# Replacements in an antibody Fv against a DUF1874 domain-containing protein

Target, a DUF1874 domain-containing protein: MKYLLNSAVITTPGVYEYRLITPKQAREWYSNDVISTIGYEETASALSLLLGHPVAVNRITIKMNRGDEALVFRLVLPPGSPRIDPKDKGQIMQHVNAGHWELGLLRKIGE

Starting Fv, numbered sequentially along each chain: VH: DVQLQESGPSLVKPSQTLSLTCSVTGDSITNGFWSWIRKFPGNRLEYMGYVGINDIKYYNPSLKSRISITRDTSKNQYYLDLNSVTTEDTATYYCANDLFDYWGQGTLVTVSA VL: DIVLTQSPATLSVTPGNSVSLSCRASQSVYSVLHWYQQKSHESPRLLIKYASERLSGIPSRFSGSGSGTDFTLSINSVETEDFGMYFCQQSLTRPYTFGGGTKLEIK

A model of the two together, with the target as the first chain:
Amino acid sequence: MKYLLNSAVITTPGVYEYRLITPKQAREWYSNDVISTIGYEETASALSLLLGHPVAVNRITIKMNRGDEALVFRLVLPPGSPRIDPKDKGQIMQHVNAGHWELGLLRKIGE
Amino acid sequence: DVQLQESGPSLVKPSQTLSLTCSVTGDSITNGFWSWIRKFPGNRLEYMGYVGINDIKYYNPSLKSRISITRDTSKNQYYLDLNSVTTEDTATYYCANDLFDYWGQGTLVTVSA
Amino acid sequence: DIVLTQSPATLSVTPGNSVSLSCRASQSVYSVLHWYQQKSHESPRLLIKYASERLSGIPSRFSGSGSGTDFTLSINSVETEDFGMYFCQQSLTRPYTFGGGTKLEIK
Repeated sequence: MKYLLNSAVITTPGVYEYRLITPKQAREWYSNDVISTIGYEETASALSLLLGHPVAVNRITIKMNRGDEALVFRLVLPPGSPRIDPKDKGQIMQHVNAGHWELGLLRKIGE
Repeated sequence: DVQLQESGPSLVKPSQTLSLTCSVTGDSITNGFWSWIRKFPGNRLEYMGYVGINDIKYYNPSLKSRISITRDTSKNQYYLDLNSVTTEDTATYYCANDLFDYWGQGTLVTVSA
Repeated sequence: DIVLTQSPATLSVTPGNSVSLSCRASQSVYSVLHWYQQKSHESPRLLIKYASERLSGIPSRFSGSGSGTDFTLSINSVETEDFGMYFCQQSLTRPYTFGGGTKLEIK
């Protein structure tokens, strides 16, 4: 299964491979069967801009099985930045436009 | 307030290309996703595809290589081209935005000899 | 493709009564399911997004419920303006798909 995640929160034990990727690599990875787990519309909008495809809002918890992959989006704020409200689209989009984010590919490779 | 309006021919002959235009007012199409959906006789709806940010496209595999969706951001318009049509492509064609909360009024296209 | 099956195909109701319309998915769509109304000679109108979120301007007599594979659109005290077609639609995975519709008609 393929997922979209906001932040790399691993809830099942196992062996995982994680590497940073570019938006171009993320778009090449993206397929029709990717399941969003993005919980806020504002985050979904930000990721859709980087990914170039619509991102559904789907507030769920998943358990990854071996062979599952996830595209992980996370904001990476400059040192000393105040906390941001995940529902404040203006704050999120300011950071996205400033390049204060990462995309990563998470793959469960073992139990 | 966003408004979408379809335009194009209402009659197309079999084997020709069906070409439609969606004109969008009240918002820029540059940073959105813009869809085509059709409704067959008998009330069956089919999602056809979209064109979106950075001209990235998605097409329903049921339409294979027959479909093309393009945009012109300077005119705030996007387009549907459906090649090699048959009578089975007779439908009402709608344009719609992302999340499908704004739709055009629809245009009936009949494919007939 | 995810198949959405709506039932009943036609629902006859006297205004003032309440109804429930069913949508069943061939596999889980979680809550990424939406409801539309389409009256004669009009385009579809989005009523409910993400299973239960009513859009602004939609009367409170409309409500949605369900998750996974079973979804319900409820209309409390049906009004004459509510007659028409109702469609469910999933946007979890591509291609996005629609149900076959339920026709709500006057009894």

All structures here were computed, so every binding effect is a prediction rather than a measurement.

## Step 1: light L92R/R94L

The light L92R/R94L variant had far lower predicted affinity than the starting design, which remained the reference. In CDR-L3, light L92 had grazed target V34, I35 and N58. Light R94 had rested against target Y30 and N32, paired backbones with N32, and hydrogen-bonded to N32 and H53. The variant could not be placed reliably, and neither replacement could be blamed alone.

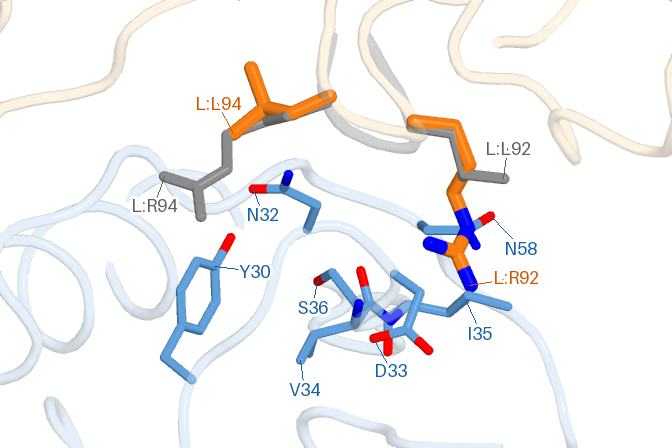
Light L92R/R94L overlaid on the reference pose near target Y30, N32 and V34, with old side chains gray, new ones orange and target residues blue. In every panel, a dashed line is a polar contact in that particular model; the description keeps to bonds found in a majority of the models.

## Step 2: heavy L99Y

With heavy L99Y, the predicted hold on the target loosened greatly, and the reference stood. Heavy L99, in CDR-H3, had made no steady target contact, and the tyrosine variant had no dependable pose. The contacts did not explain this loss.

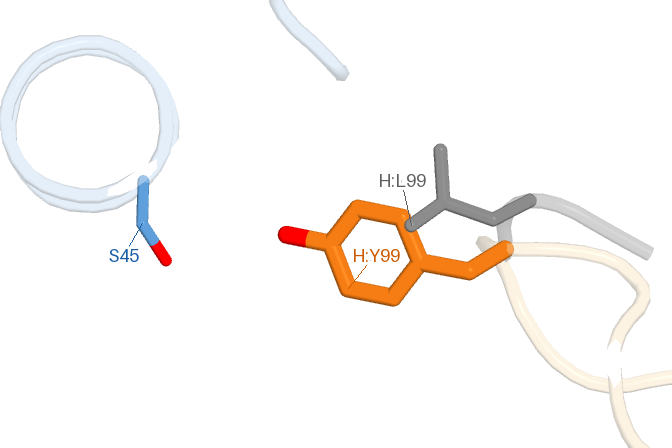
Heavy L99Y near target S45.

## Step 3: heavy Y50R

With heavy Y50R, the modelled Fv appeared to bind far less tightly, so tyrosine stayed. This CDR-H2 residue had hydrogen-bonded to target H53 and lain against P54. No trustworthy pose emerged with arginine, but a flexible, charged side chain was plausibly a poor substitute for a flat ring against proline.

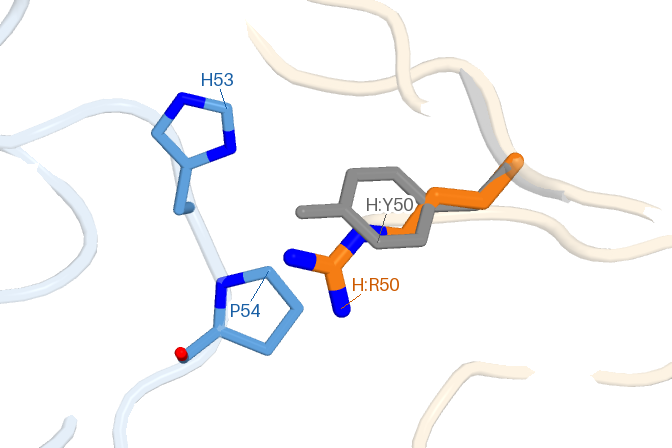
Heavy Y50R overlaid on the reference pose beside target H53 and P54.

## Step 4: light R94G

The light R94G variant was predicted to bind less avidly than the reference and was dropped. It removed the side chain that had reached target Y30, N32 and H53, and its placement was uncertain. Glycine can still form backbone hydrogen bonds, but its flexibility may have unsettled the pairing with target N32.

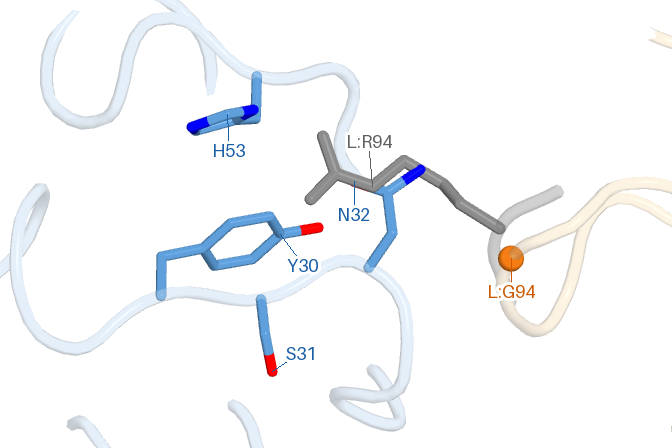
Light R94G near target Y30, N32 and H53.

## Step 5: heavy N54D/light R94L

For heavy N54D/light R94L, the computed call was better, making this the new reference. Heavy N54 had lacked a steady partner, whereas D54 formed a salt bridge with target R27. Light L94 gave up arginine's side-chain hydrogen bonds but still touched target N32 and paired with its backbone.

Elsewhere, heavy I56 met target R27, heavy Y58 met target N32, and light E53 formed a salt bridge with target R59. The new charge pairs offered a plausible explanation, although neither replacement was tested alone.

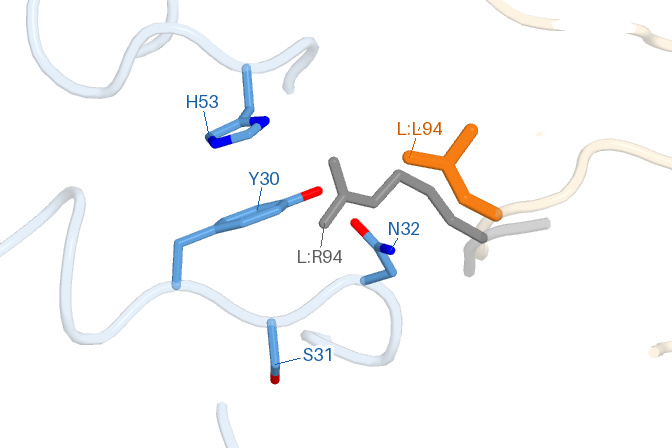
Light R94L near target Y30, N32 and H53.

## Step 6: heavy N31L/F33Y and light V32N/S91T

Combining heavy N31L/F33Y with light V32N/S91T gave far lower predicted affinity, and all four were discarded. Heavy N31 had touched target L49, while heavy F33 had covered target S48, G52, H53 and P54. Light V32 had sat against target N58, and light S91 had brushed target A56. An added hydroxyl might have crowded the well-packed phenylalanine site, but without a reliable pose the cause remained open.

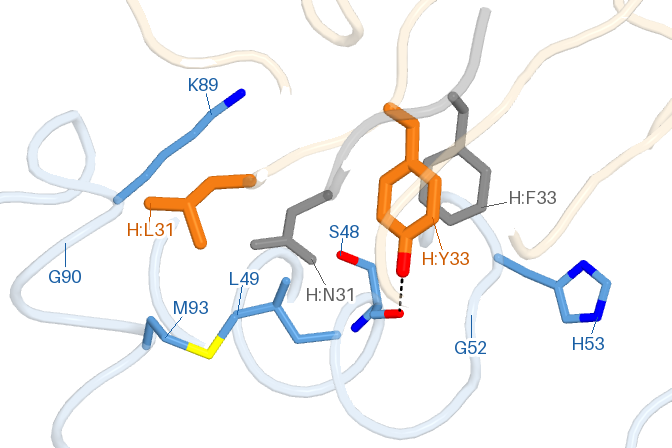
Heavy N31L/F33Y near target S48, L49, G52 and H53.

## Step 7: light T93R

With light T93R, the predicted hold tightened, and the variant became the reference. Threonine had leaned on target D33. Arginine kept that contact and added a hydrogen bond to the backbone of target N32, while the backbone of light L94 gained a bond to the same residue.

Arginine's length and hydrogen-bond donors probably suited this target loop. The gain came despite the loss of three contacts: heavy Y50's bond to target H53, heavy Y58's packing against target N32, and light Y50's bond to the target V57 backbone.

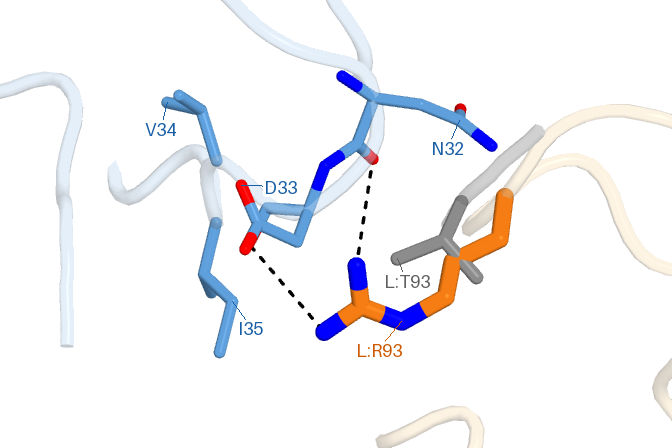
Light T93R beside target N32, D33, V34 and I35.

## Step 8: light V32N/L92Y

With light V32N/L92Y, the modelled Fv appeared to bind far less tightly, and the reference was kept. Light N32 exchanged valine's packing against target N58 for hydrogen bonds to N58 and the V57 backbone. Light Y92 only skimmed target A56 and N58, little more than leucine had done.

Meanwhile, heavy N31 lost target L49, and light E53 lost its salt bridge to target R59 and lay near the like-charged target E41. The new hydrogen bonds, which must compete with water, apparently could not offset these costs.

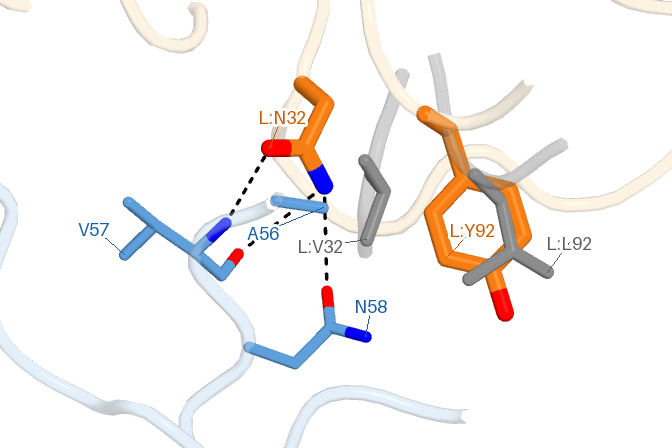
Light V32N/L92Y near target A56, V57 and N58.

## Step 9: heavy F33V and light Y30R/V32K/K49L

The variant with heavy F33V and light Y30R/V32K/K49L was expected to bind far less avidly and was rejected. It removed heavy F33's broad packing, light Y30's contacts with target N58 and I60, light V32's contact with target N58, and light K49's salt bridge to target E41.

The Fv adopted a different pose. Heavy V33 met target N97, light R30 reached target L77 and P79, light K32 engaged target V76, G99 and W101, and light L49 grazed target I21 and T22. Losing several anchors together probably left too little to favor the original site.

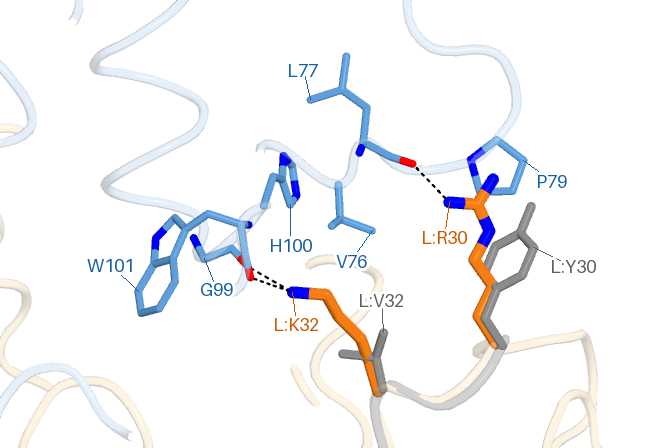
Light Y30R/V32K near target V76, L77, P79, G99 and W101, with the old binder overlaid on the new pose.

## Step 10: heavy D98T/L99Y and light E53T/L92R

For heavy D98T/L99Y with light E53T/L92R, the prediction was better, and all four entered the reference. Heavy T98 rested on target P54, where aspartate had found no steady partner. Heavy Y99 brushed target S48, P54 and V55 instead of E41. Light T53 gave up the salt bridge to target R59, leaving no steady contact. Light R92 replaced a glancing touch on target N58 with hydrogen bonds to the backbones of target D33 and V34. Light V32 also gained target A56, and light Y50 regained its bond to the target V57 backbone.

Light L92R and heavy L99Y had featured in large losses in steps 1 and 2, suggesting that their effects depended on the surrounding sequence. No single replacement could claim this gain.

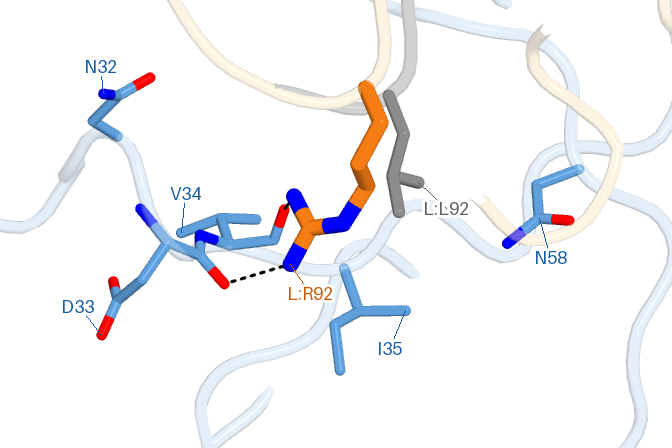
Light L92R near target D33, V34, I35 and N58.

## Step 11: light Y30D

The light Y30D variant had lower predicted affinity and was set aside. The CDR-L1 tyrosine had spanned target I35, N58 and I60. Aspartate hydrogen-bonded to N58 and still touched I60, but no longer reached I35. Light R92 also lost both bonds to the target backbone, and light V32 lost target A56. A surface with two isoleucines probably suited a ring better than a small charged group.

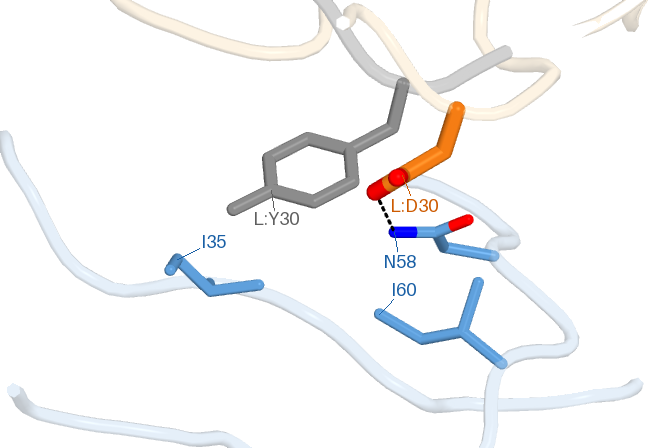
Light Y30D beside target I35, N58 and I60.

## Step 12: light Y50L/R92V

With light Y50L/R92V, the computed hold loosened, leaving the reference in place. Light Y50 had contacted target E41, A56 and V57 and bonded to the V57 backbone, whereas leucine kept only the V57 packing. Light V92 merely grazed target V34, I35 and N58. Both new side chains lacked hydrogen-bond donors, a likely cost, although their separate shares were unknown.

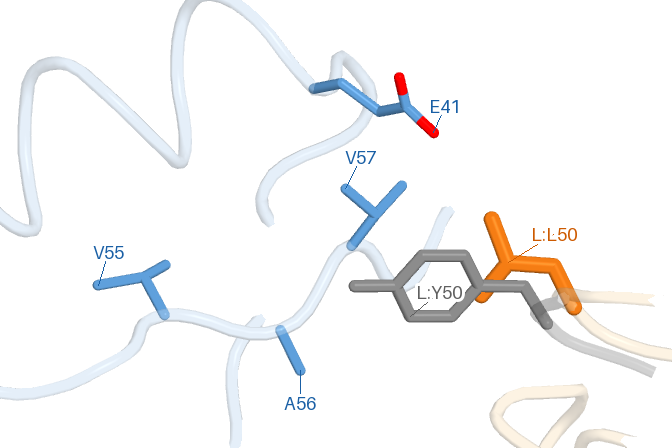
Light Y50L near target E41, A56 and V57.

## Step 13: heavy I56H/T98M

With heavy I56H/T98M, the modelled Fv appeared to bind less tightly, and neither replacement was kept. Heavy M98 touched target P54, as threonine had. Heavy H56 retained target G52 but lost R27. The salt bridge from heavy D54 to target R27 also disappeared, along with light Y50's bond to target V57. Disruption around R27 may have mattered, but methionine could not be cleared.

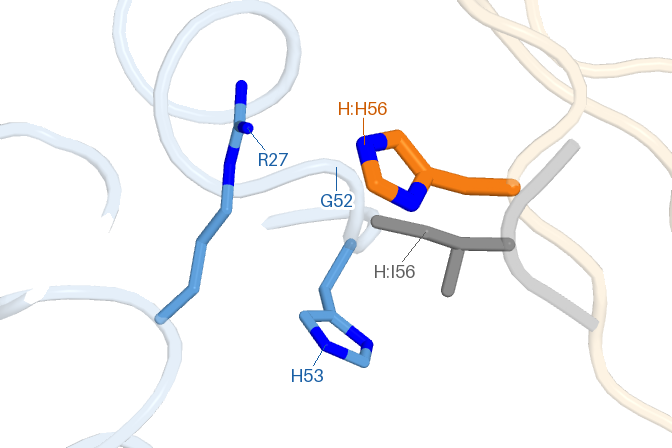
Heavy I56H near target R27, G52 and H53.

## Step 14: heavy I53W/Y99H

The heavy I53W/Y99H variant was predicted to bind far less avidly, so the reference stayed. Heavy W53 lay against target L49, as isoleucine had, while heavy H99 lost tyrosine's faint contacts. Heavy N31 parted from target L49, and heavy I56 from target R27. Tryptophan's bulk may have displaced these neighbors, though its effect was not isolated.

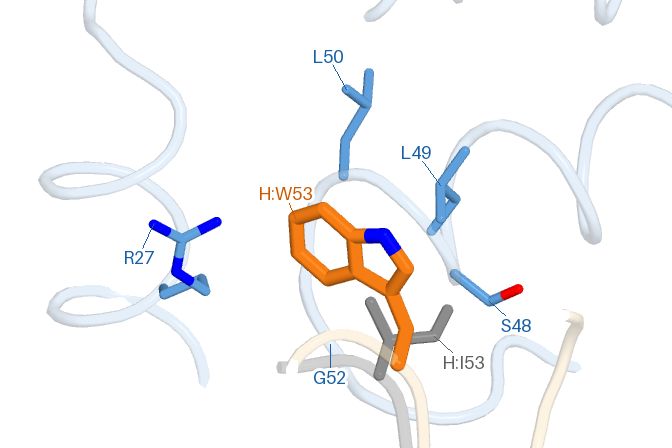
Heavy I53W near target R27, S48, L49 and G52.

## Step 15: light R93N

For light R93N, the computed call was worse, and arginine was retained. In this reference, light R93 only brushed target N32 and D33, and asparagine brushed N32 alone. Such faint contacts explained little, although losing a positive charge near the acidic D33 would fit both this result and step 7.

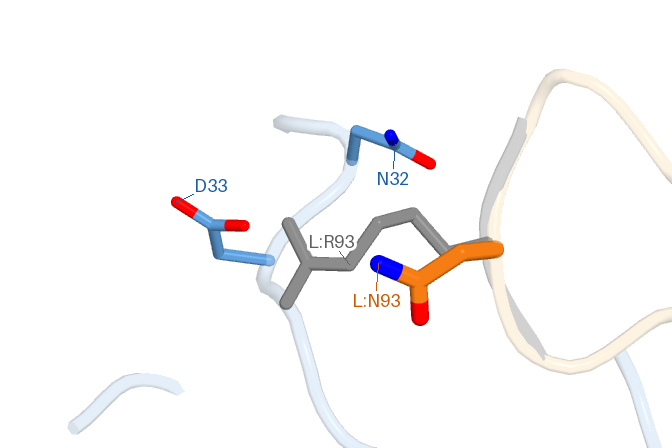
Light R93N beside target N32 and D33.

## What the predictions favored

The best design came from step 10, with far better predicted binding than the start. It carried heavy N54D/D98T/L99Y and light E53T/L92R/T93R/R94L.

Final Fv: VH: DVQLQESGPSLVKPSQTLSLTCSVTGDSITNGFWSWIRKFPGNRLEYMGYVGIDDIKYYNPSLKSRISITRDTSKNQYYLDLNSVTTEDTATYYCANTYFDYWGQGTLVTVSA VL: DIVLTQSPATLSVTPGNSVSLSCRASQSVYSVLHWYQQKSHESPRLLIKYASTRLSGIPSRFSGSGSGTDFTLSINSVETEDFGMYFCQQSRRLPYTFGGGTKLEIK

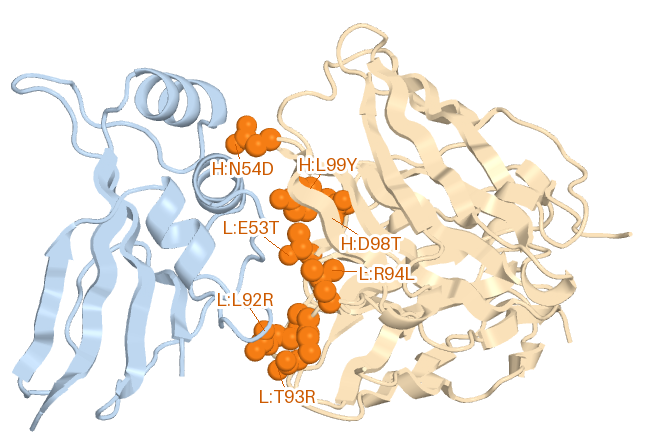
The final complex, with the target pale blue, the binder pale orange and side chains that differ from the start as orange spheres.

On the heavy chain, the predictions favored aromatic F33 and Y50 against target H53 and P54, with T98 also on P54. They favored acidic D54 opposite target R27, flanked by aliphatic I53 on target L49 and I56 on target R27 and G52.

On the light chain, they favored aromatic Y30 across target I35, N58 and I60, compact V32 on target A56 and N58, and basic K49 opposite target E41. Light Y50 and R92 supplied donors for the target backbone at V57 and at D33 and V34, respectively. Arginine was preferred at light 93, while light 94 held target N32 through its backbone and could accommodate leucine.

The clearest things to avoid, each tested alone, were arginine at heavy 50, aspartate at light 30, asparagine at light 93 and glycine at light 94. Combined replacements argued more tentatively against extra bulk at heavy 53, polar residues at light 32, and removing several anchors at once.